Client: The target is ribosomal silencing factor RsfS from Coxiellaceae: MKSAELANLVINTLDEHKALQITDLDVTTLTDLMDRMIVCSATSKRHASALADKVIRRAKENGIRPLGVEGEAEAEWILIDLYDVIVHIMLPEVRDFYSLEKLWSVTETARQQYEN

The starting antibody Fv, numbered sequentially along each chain, is: VH: QVQLQQSGPEVVKPGASVKMSCKASGYRFVLFDMHWVRQKPGQGLDWIGYINPLIGYADYDEKFKGKATLTSDTSTSTAYMELSSLRSEDTAVYYCARDKFSFPDFFVFGYWGQGTLVTVSS VL: DIVMTQSPDSLAVSLGERVTMNCKSSQSLLYTSSGINALAWYQQKPGQSPKLLIYWADRRASGVPDRFSGSGSGTDFTLTISSVQAEDVAVYYCQQSYSGVTFGGGTKLEIK

Folding the sequences together gives this model.
Amino acid sequence: MKSAELANLVINTLDEHKALQITDLDVTTLTDLMDRMIVCSATSKRHASALADKVIRRAKENGIRPLGVEGEAEAEWILIDLYDVIVHIMLPEVRDFYSLEKLWSVTETARQQYEN
Amino acid sequence: QVQLQQSGPEVVKPGASVKMSCKASGYRFVLFDMHWVRQKPGQGLDWIGYINPLIGYADYDEKFKGKATLTSDTSTSTAYMELSSLRSEDTAVYYCARDKFSFPDFFVFGYWGQGTLVTVSS
Amino acid sequence: DIVMTQSPDSLAVSLGERVTMNCKSSQSLLYTSSGINALAWYQQKPGQSPKLLIYWADRRASGVPDRFSGSGSGTDFTLTISSVQAEDVAVYYCQQSYSGVTFGGGTKLEIK
């Protein structure tokens, strides 16, 4: 499966299960090691765990066993490593702390440093 | 089963440089920042800096700029720290520590290596 | 340049006693938008590497016993051990990550 197809599969799965603020970030300009970072918010720890389960199951149904999953025990920030697609599921207070502006700021600073 | 295996102890003379390693396993190396922390004998903890192995970006606490150089090798999942112009007060245990959270910058040290003792003696 | 001050420097208690130790920062560690304090606590047993106990002031890391709890906000933070066990003999460090990283000087806990 191509990374764009996998990213769409993840986005559709998250949307189907009521994830909020789903954002698809193309990181191919910054690295060759992965293509996309998909970020979303869950409404509770239970919802975050459910979203992670659905994404993992949907990936496996399509022949993709996740390389790794982190953060399940605390369920405040869950990372699902699908090789070229990285999925982040966050609680609202974690999302506010890890805002998209902060995420882009760190990435943009690193990119600018390389270009100089 | 995240594991950080650091290189063995070093005994060096003043003025020398040392390069130590931190080999990571049990997770995808490039997804997490690797930090370095110094602990002088009988003292507390000093943050040295970090490297983001995804993009090769490193940054340092001000007092270690020019002293420490952080690099990584993604093919071997290994982070490195080189300390230059060593003096007796650089005698310490040096830890690598992986961030608890994936990139970016939250600086919560969830996993620690066993430490590398560097002894600078005349 | 955030200075972290821990107190007391050391304390000795009996098994089963409640222990509190304090950490003060020279500046607020609170991100007001999220309500998160950028403060962590670590335990370092003799001859061992540090171990994460508490992050964001009051969140217990996975695998850390329920007797450990963190509280406080802004500039004043507390680590509490509700019933001290023999294996809790260690030095405890607080750490800020609001601006760079700095650690407190540590509080050494001993059993009488």
């Amino acid at each position: 499966m191509k990374s764009a197809e996998l990213a769409n599969l993840v986005i559709n799965t998250l949307d189907e299960h009521k994830a909020l603020q789903i954002t698809d970030l193309d990181v191919t300009t910054l690295t060759d090691l992965m293509d996309r970072m998909i970020v979303c918010s869950a409404t509770s720890k239970r919802h975050a765990s459910a979203l992670a389960d659905k994404v993992i199951r949907r990936a496996k149904e399509n022949g993709i066993r996740p390389l790794g999953v982190e953060g399940e025990a605390e369920a405040e920030w869950i990372l699902i490593d699908l090789y070229d697609v990285i999925v982040h599921i966050m609680l609202p207070e974690v999302r506010d702390f890890y805002s998209l502006e902060k995420l882009w700021s760190v990435t943009e600073t690193a990119r600018q440093q390389y270009e100089n | 089963q995240v594991q950080l295996q650091q290189s063995g102890p070093e005994v060096v003379k003043p003025g020398a440089s040392v390069k130590m390693s931190c080999k990571a396993s049990g997770y995808r190396f490039v997804l997490f920042d690797m930090h370095w922390v110094r602990q002088k004998p009988g003292q507390g903890l000093d943050w040295i800096g970090y490297i983001n192995p995804l993009i090769g970006y490193a940054d340092y606490d001000e007092k270690f700029k020019g002293k420490a150089t952080l690099t990584s090798d993604t093919s071997t999942s290994t982070a490195y720290m080189e300390l230059s112009s060593l003096r007796s007060e650089d005698t310490a245990v040096y830890y690598c520590a992986r961030d608890k959270f994936s990139f970016p910058d939250f600086f919560v040290f969830g996993y620690w290596g066993q430490g590398t003792l560097v002894t600078v003696s005349s | 340049d955030i200075v972290m001050t821990q107190s007391p420097d050391s304390l000795a208690v009996s098994l089963g006693e409640r222990v509190t130790m304090n950490c003060k920062s020279s500046q607020s560690l609170l991100y007001t938008s999220s309500g998160i304090n950028a403060l962590a606590w670590y335990q370092q047993k003799p001859g061992q590497s540090p171990k994460l106990l508490i992050y964001w002031a009051d969140r217990r890391a996975s695998g850390v016993p329920d007797r450990f709890s963190g509280s406080g906000s802004g500039t004043d933070f507390t680590l509490t051990i509700s019933s001290v066990q023999a294996e809790d003999v260690a030095v405890y460090y607080c750490q800020q990550s609001y601006s760079g990283v700095t650690f407190g000087g540590g509080t050494k806990l001993e059993i009488k």

Consultant: Every structure and outcome here is a model's prediction, not a laboratory measurement.

Client: What happens with VH G56F and R98N?

Consultant: The variant is far less likely to bind, by the model, and has no reliable pose. In CDR-H3, Arg98 forms a salt bridge with target Glu70 that neutral asparagine cannot replace. Gly56 has no steady contact, though phenylalanine could crowd CDR-H2. Either swap could be responsible.

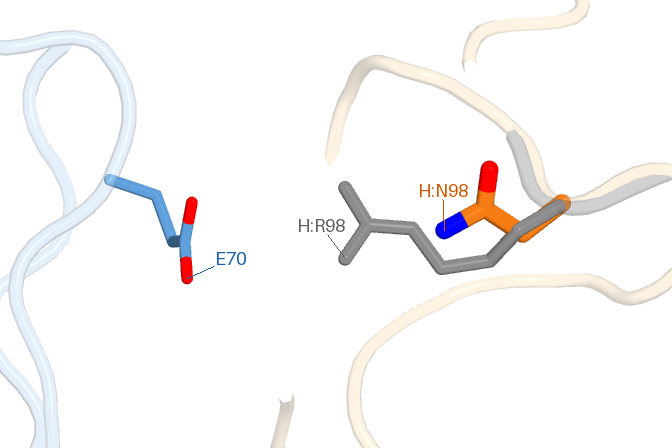
VH R98N beside target Glu70, with old side chains gray, new ones orange and target residues blue. Each close-up shows one of several predicted models, with close polar atoms joined by dashes; the text goes by what most predictions agree on, which may be fewer bonds.

Client: And VH D105P with F106T?

Consultant: The model rates this more likely to bind, so it becomes the parent. Asp105 has no steady contact, while Phe106 rests against target Phe97 and Tyr98. Both replacements hydrogen-bond to Tyr98 through their backbones, and Thr106 also packs against it. Proline may steady CDR-H3, outweighing VL Arg59's lost salt bridge to target Glu93.

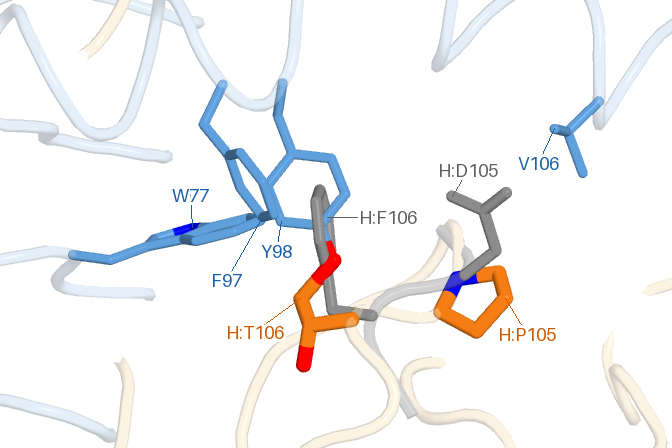
VH F106T and D105P with target Trp77, Phe97, Tyr98 and Val106.

Client: How about VH F32L and F101S?

Consultant: Binding becomes far less likely, and the model finds no convincing pose. Phe32 in CDR-H1 lies against target Glu70, and Phe101 in CDR-H3 against target Trp77. Removing both rings probably sacrifices too much packing surface.

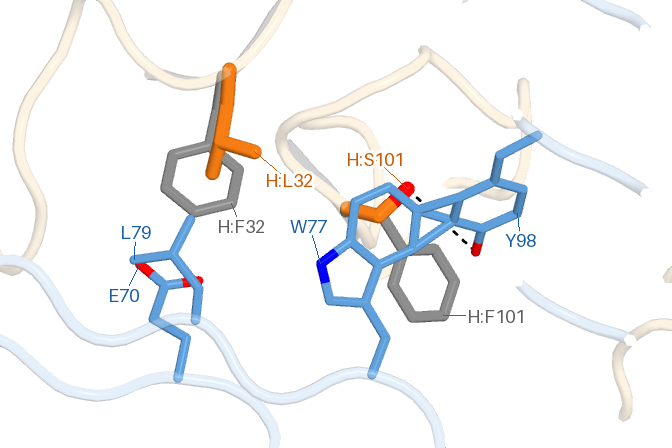
VH F101S and F32L with target Glu70, Trp77, Leu79 and Tyr98.

Client: What do VL Y31F and S62F do?

Consultant: The predicted chance of binding is about the same, so the parent stays. Either ring at CDR-L1 position 31 meets target Phe97, suggesting the hydroxyl is dispensable. In CDR-L2, Phe62 keeps serine's backbone hydrogen bond to target Glu74 and adds contact with Ala73, without evident benefit.

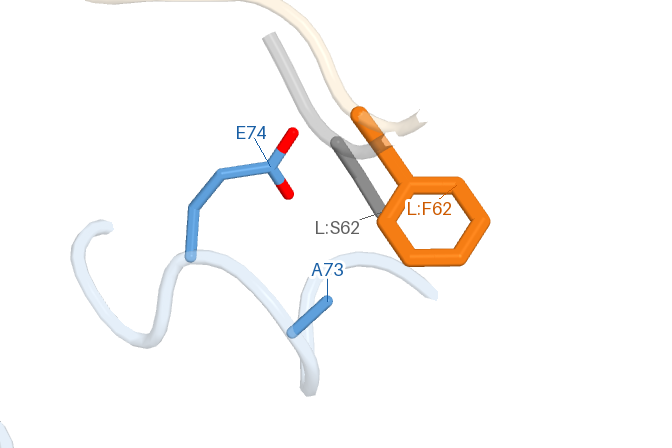
VL S62F with target Ala73 and Glu74.

Client: Suppose we combine VH L31W and L54Q with VL I36T?

Consultant: That is far less likely to bind, by the model, with no dependable pose. VH Leu31 nestles among target Met34, Leu79, Asp81 and Ile86, where tryptophan may not fit. VH Leu54 contacts target Thr31 and Leu33, and VL Ile36 contacts Glu93 and Phe97; polar replacements could weaken both patches.

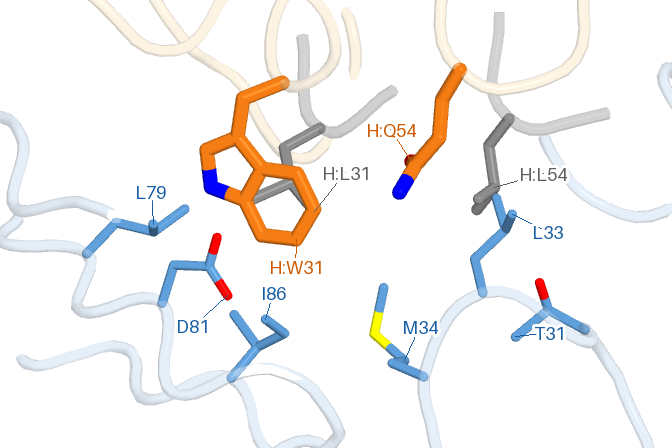
VH L31W and L54Q with target Thr31, Leu33, Met34, Leu79, Asp81 and Ile86.

Client: And VH R28L with VL I36L?

Consultant: The model judges binding far less likely and cannot place the antibody confidently. In CDR-H1, Arg28 pairs with target Asp81, hydrogen-bonds to the backbones of Leu33 and Tyr83, and lies along Leu67. Leucine cannot supply those polar bonds, a plausible cause, although reshaping VL Ile36 against target Glu93 and Phe97 may contribute.

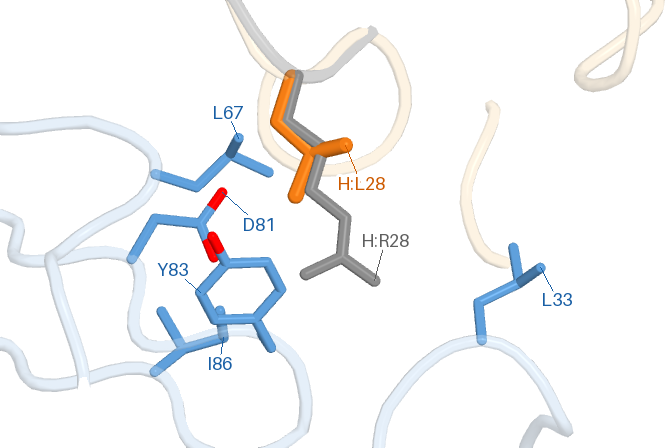
VH R28L with target Leu33, Leu67, Asp81, Tyr83 and Ile86.

Client: What about VH Y57V and P105Y, plus VL R59L?

Consultant: This variant is less likely to bind, by the model. Valine preserves Tyr57's contact with target Ala110. Tyr105 reaches target Val106 but gives up proline's backbone bond to Tyr98, while Leu59 only grazes target Glu76, losing arginine's salt bridge. No single swap can be blamed.

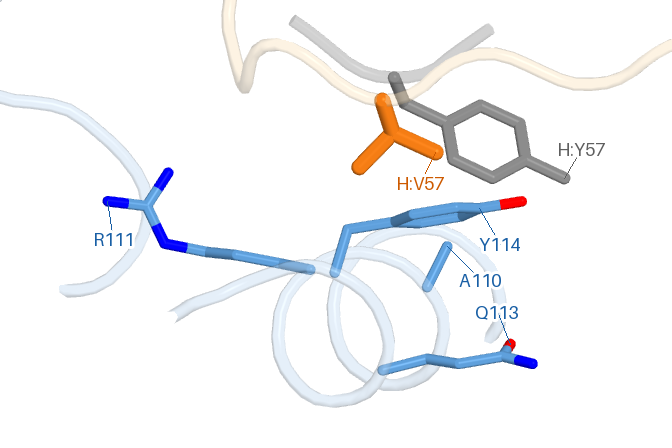
VH Y57V with target Ala110, Arg111, Gln113 and Tyr114.

Client: How do VH F101L and S102A fare?

Consultant: The model considers binding less likely. Leu101 still packs against target Trp77 and adds His88, but Ala102 loses serine's light contact with those residues and Leu79. VL Ser34 and Trp56 also leave target Phe97, so changing CDR-H3 may shift the wider fit.

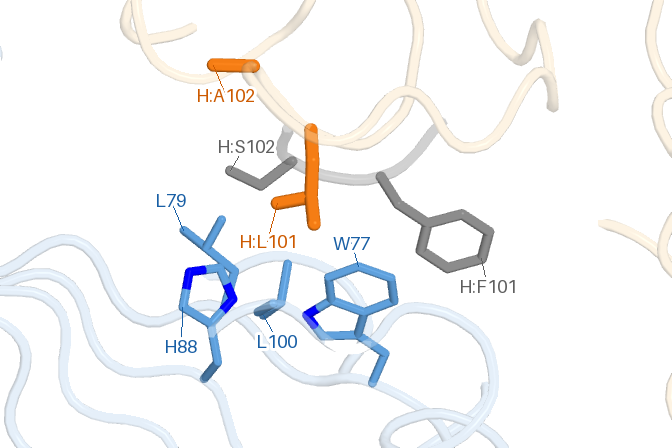
VH F101L and S102A with target Trp77, Leu79, His88 and Leu100, the old binder overlaid on the new pose.

Client: And VL Y31H alone?

Consultant: It is more likely to bind, by the model, and takes over as parent. Histidine keeps tyrosine's contact with target Phe97 and adds Asp96; a smaller, polar ring plausibly suits this aromatic and acidic pair. VH Phe32 and Ser102 gain packing against target Leu79, and VL Ile36 against Val94, though VL Trp56 leaves Phe97.

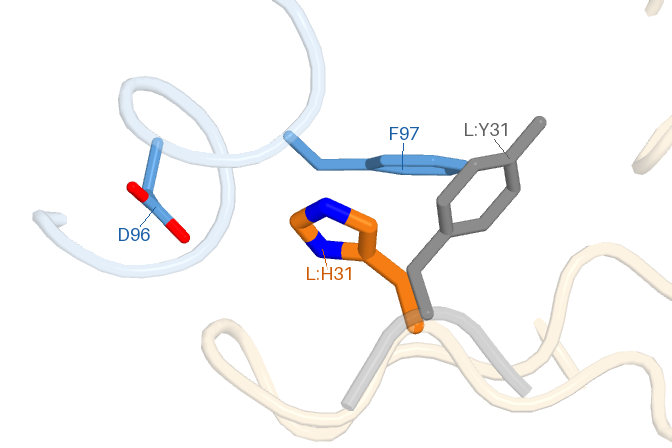
VL Y31H with target Asp96 and Phe97.

Client: What comes of VH F103G with VL R59S?

Consultant: Binding is predicted to be more likely, and both swaps carry forward. Phe103's packing against target Trp104 gives way to glycine brushing Leu100, and Arg59's salt bridge with target Glu76 shrinks to a faint touch. These contacts don't explain the gain, though glycine might let CDR-H3 bend more comfortably.

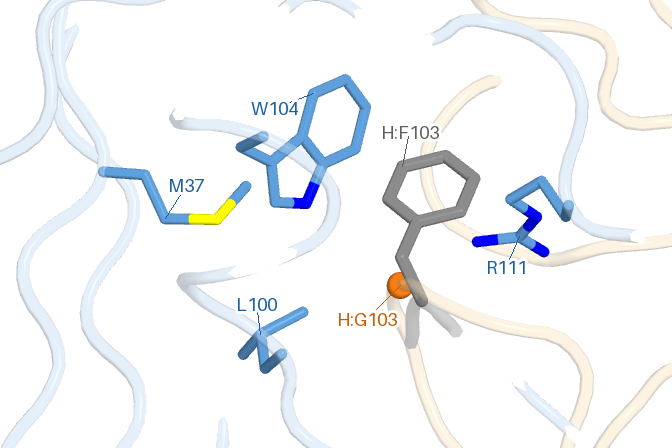
VH F103G with target Met37, Leu100, Trp104 and Arg111.

Client: What about VH G103F together with P104S?

Consultant: By the model, that is far less likely to bind. The restored phenylalanine merely skims target Leu103 instead of regaining Trp104. Ser104 hydrogen-bonds and packs with target Tyr98 but loses proline's contacts with Trp77 and Leu103, while VH Thr106 also leaves Trp77. The loop seems to settle less favorably.

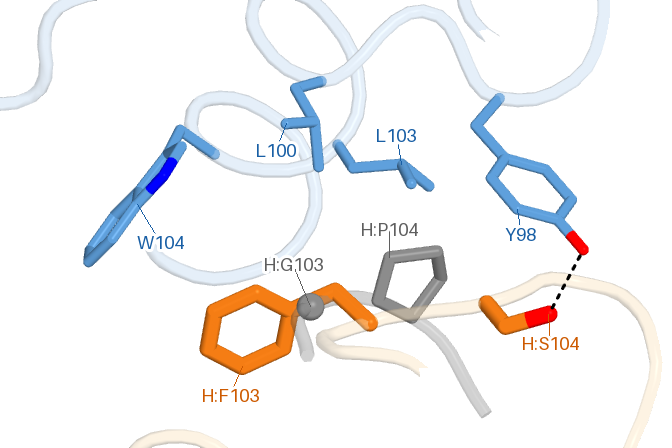
VH P104S and G103F with target Tyr98, Leu100, Leu103 and Trp104, the old binder overlaid on the new pose.

Client: And VL Y55W?

Consultant: This lone swap makes binding far less likely in the model. Framework Tyr55 hydrogen-bonds to target Glu76 and packs against it. Tryptophan, bulkier and lacking the hydroxyl, lies against Glu74 instead. VL Ser33 also loses its hydrogen bond to target Asp96, suggesting the disturbance spreads.

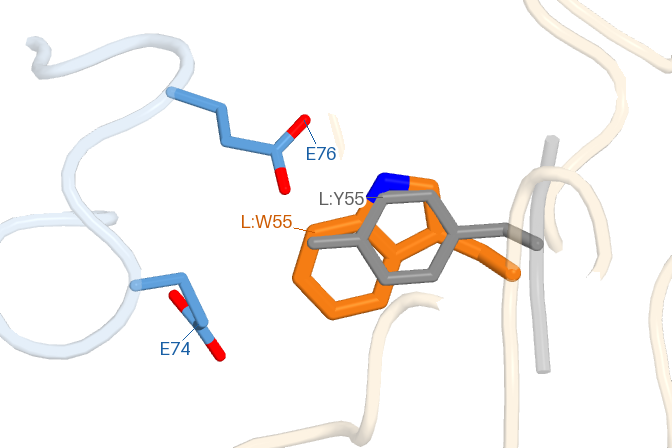
VL Y55W with target Glu74 and Glu76.

Client: How about VH Y50I with VL S62G?

Consultant: The model finds this far less likely to bind. Neither residue at CDR-H2 position 50 steadily contacts the target, and Gly62 retains the backbone bond to target Glu74. Yet VL Ser33 and Ser34 lose their hydrogen bonds to target Asp96, so the cause may be indirect, through altered loop support or flexibility.

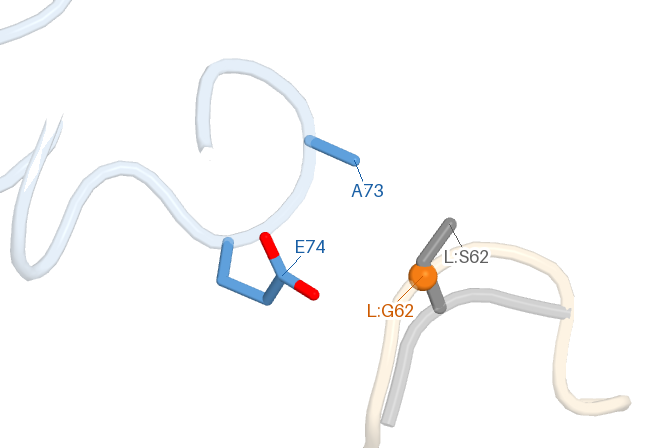
VL S62G with target Ala73 and Glu74.

Client: What of VH P104A and V108I, with VL S62A?

Consultant: They give a new parent, more likely to bind by the model. Ala104 trades proline's packing against target Trp77 and Leu103 for light touches on Leu100 and Leu103. Ile108 brushes target Tyr98, where valine had no steady contact, and Ala62 keeps the backbone bond to Glu74. VH Gly103 gains a backbone hydrogen bond to target Trp104, and VH Ile55 reaches Leu30. A reseated CDR-H3 may help, but the credit cannot be divided.

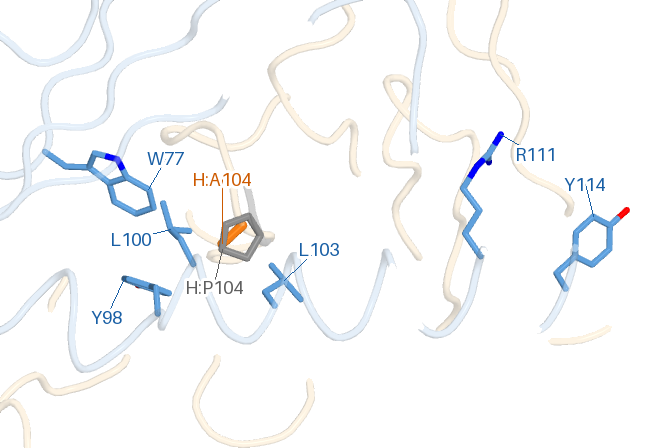
VH P104A with target Trp77, Tyr98, Leu100, Leu103, Arg111 and Tyr114.

Client: And VH F32R?

Consultant: Predicted binding becomes far less likely, so the parent stands. Arginine forms a salt bridge with target Glu70 but loses phenylalanine's packing against Glu70 and Leu79. VH Arg98 already pairs with that glutamate, so another charge probably offers less than the ring.

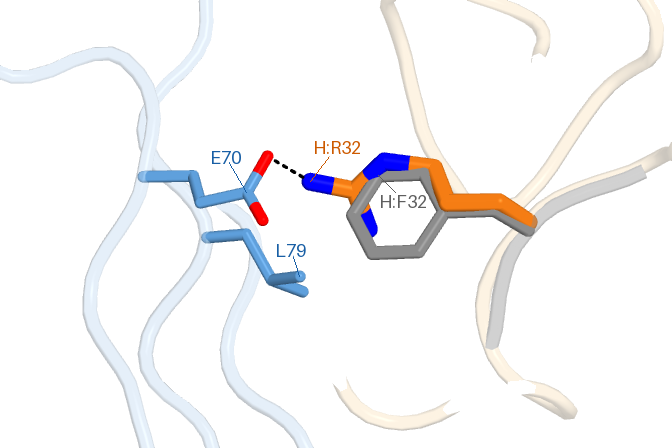
VH F32R with target Glu70 and Leu79.

Client: Which design is best overall?

Consultant: The one carrying VH F103G, P104A, D105P, F106T and V108I, with VL Y31H, R59S and S62A. The model gives it a confident interface and rates it far more likely to bind than the start: VH: QVQLQQSGPEVVKPGASVKMSCKASGYRFVLFDMHWVRQKPGQGLDWIGYINPLIGYADYDEKFKGKATLTSDTSTSTAYMELSSLRSEDTAVYYCARDKFSGAPTFIFGYWGQGTLVTVSS VL: DIVMTQSPDSLAVSLGERVTMNCKSSQSLLHTSSGINALAWYQQKPGQSPKLLIYWADSRAAGVPDRFSGSGSGTDFTLTISSVQAEDVAVYYCQQSYSGVTFGGGTKLEIK

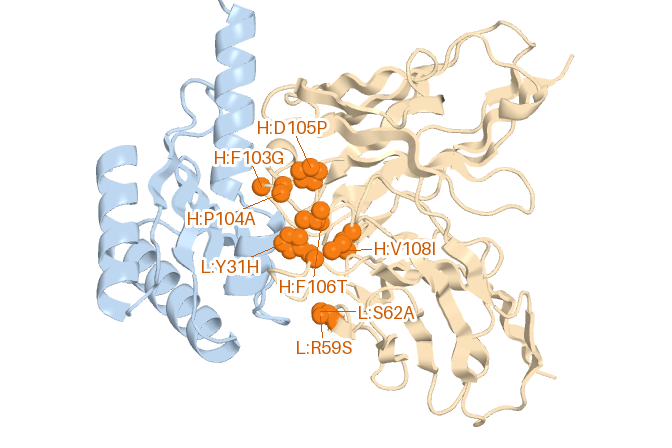
The final complex, with the target pale blue, the binder pale orange and side chains changed from the start as orange spheres.

Client: What does this target want from a binder?

Consultant: The predictions favor hydrophobic side chains over the target's strands and adjoining loop: VH Leu31 on Ile86, Phe32 on Leu79, Phe101 on Trp77 and Leu54 on Leu33 and Met34. Positive VH residues meet the target's acids: Arg28 with Asp81, Arg98 with Glu70 and Lys100 with Glu74. They also favor compact residues at VH 103 to 106, with backbone bonding to target Trp104 and threonine against Tyr98.

In VL, the preferred arrangement has His31 and Ile36 against target Phe97, Trp56 against Tyr98, Ser33 and Ser34 bonding to Asp96, and Tyr55 and Ser59 bonding to Glu76.

The clearest things to avoid are arginine at VH 32 and tryptophan at VL 55. Combined swaps also caution, less certainly, against removing VH Arg28, Arg98, Phe101 or Tyr50. Throughout, the predictions favor preserving the overall fit over gaining an isolated contact.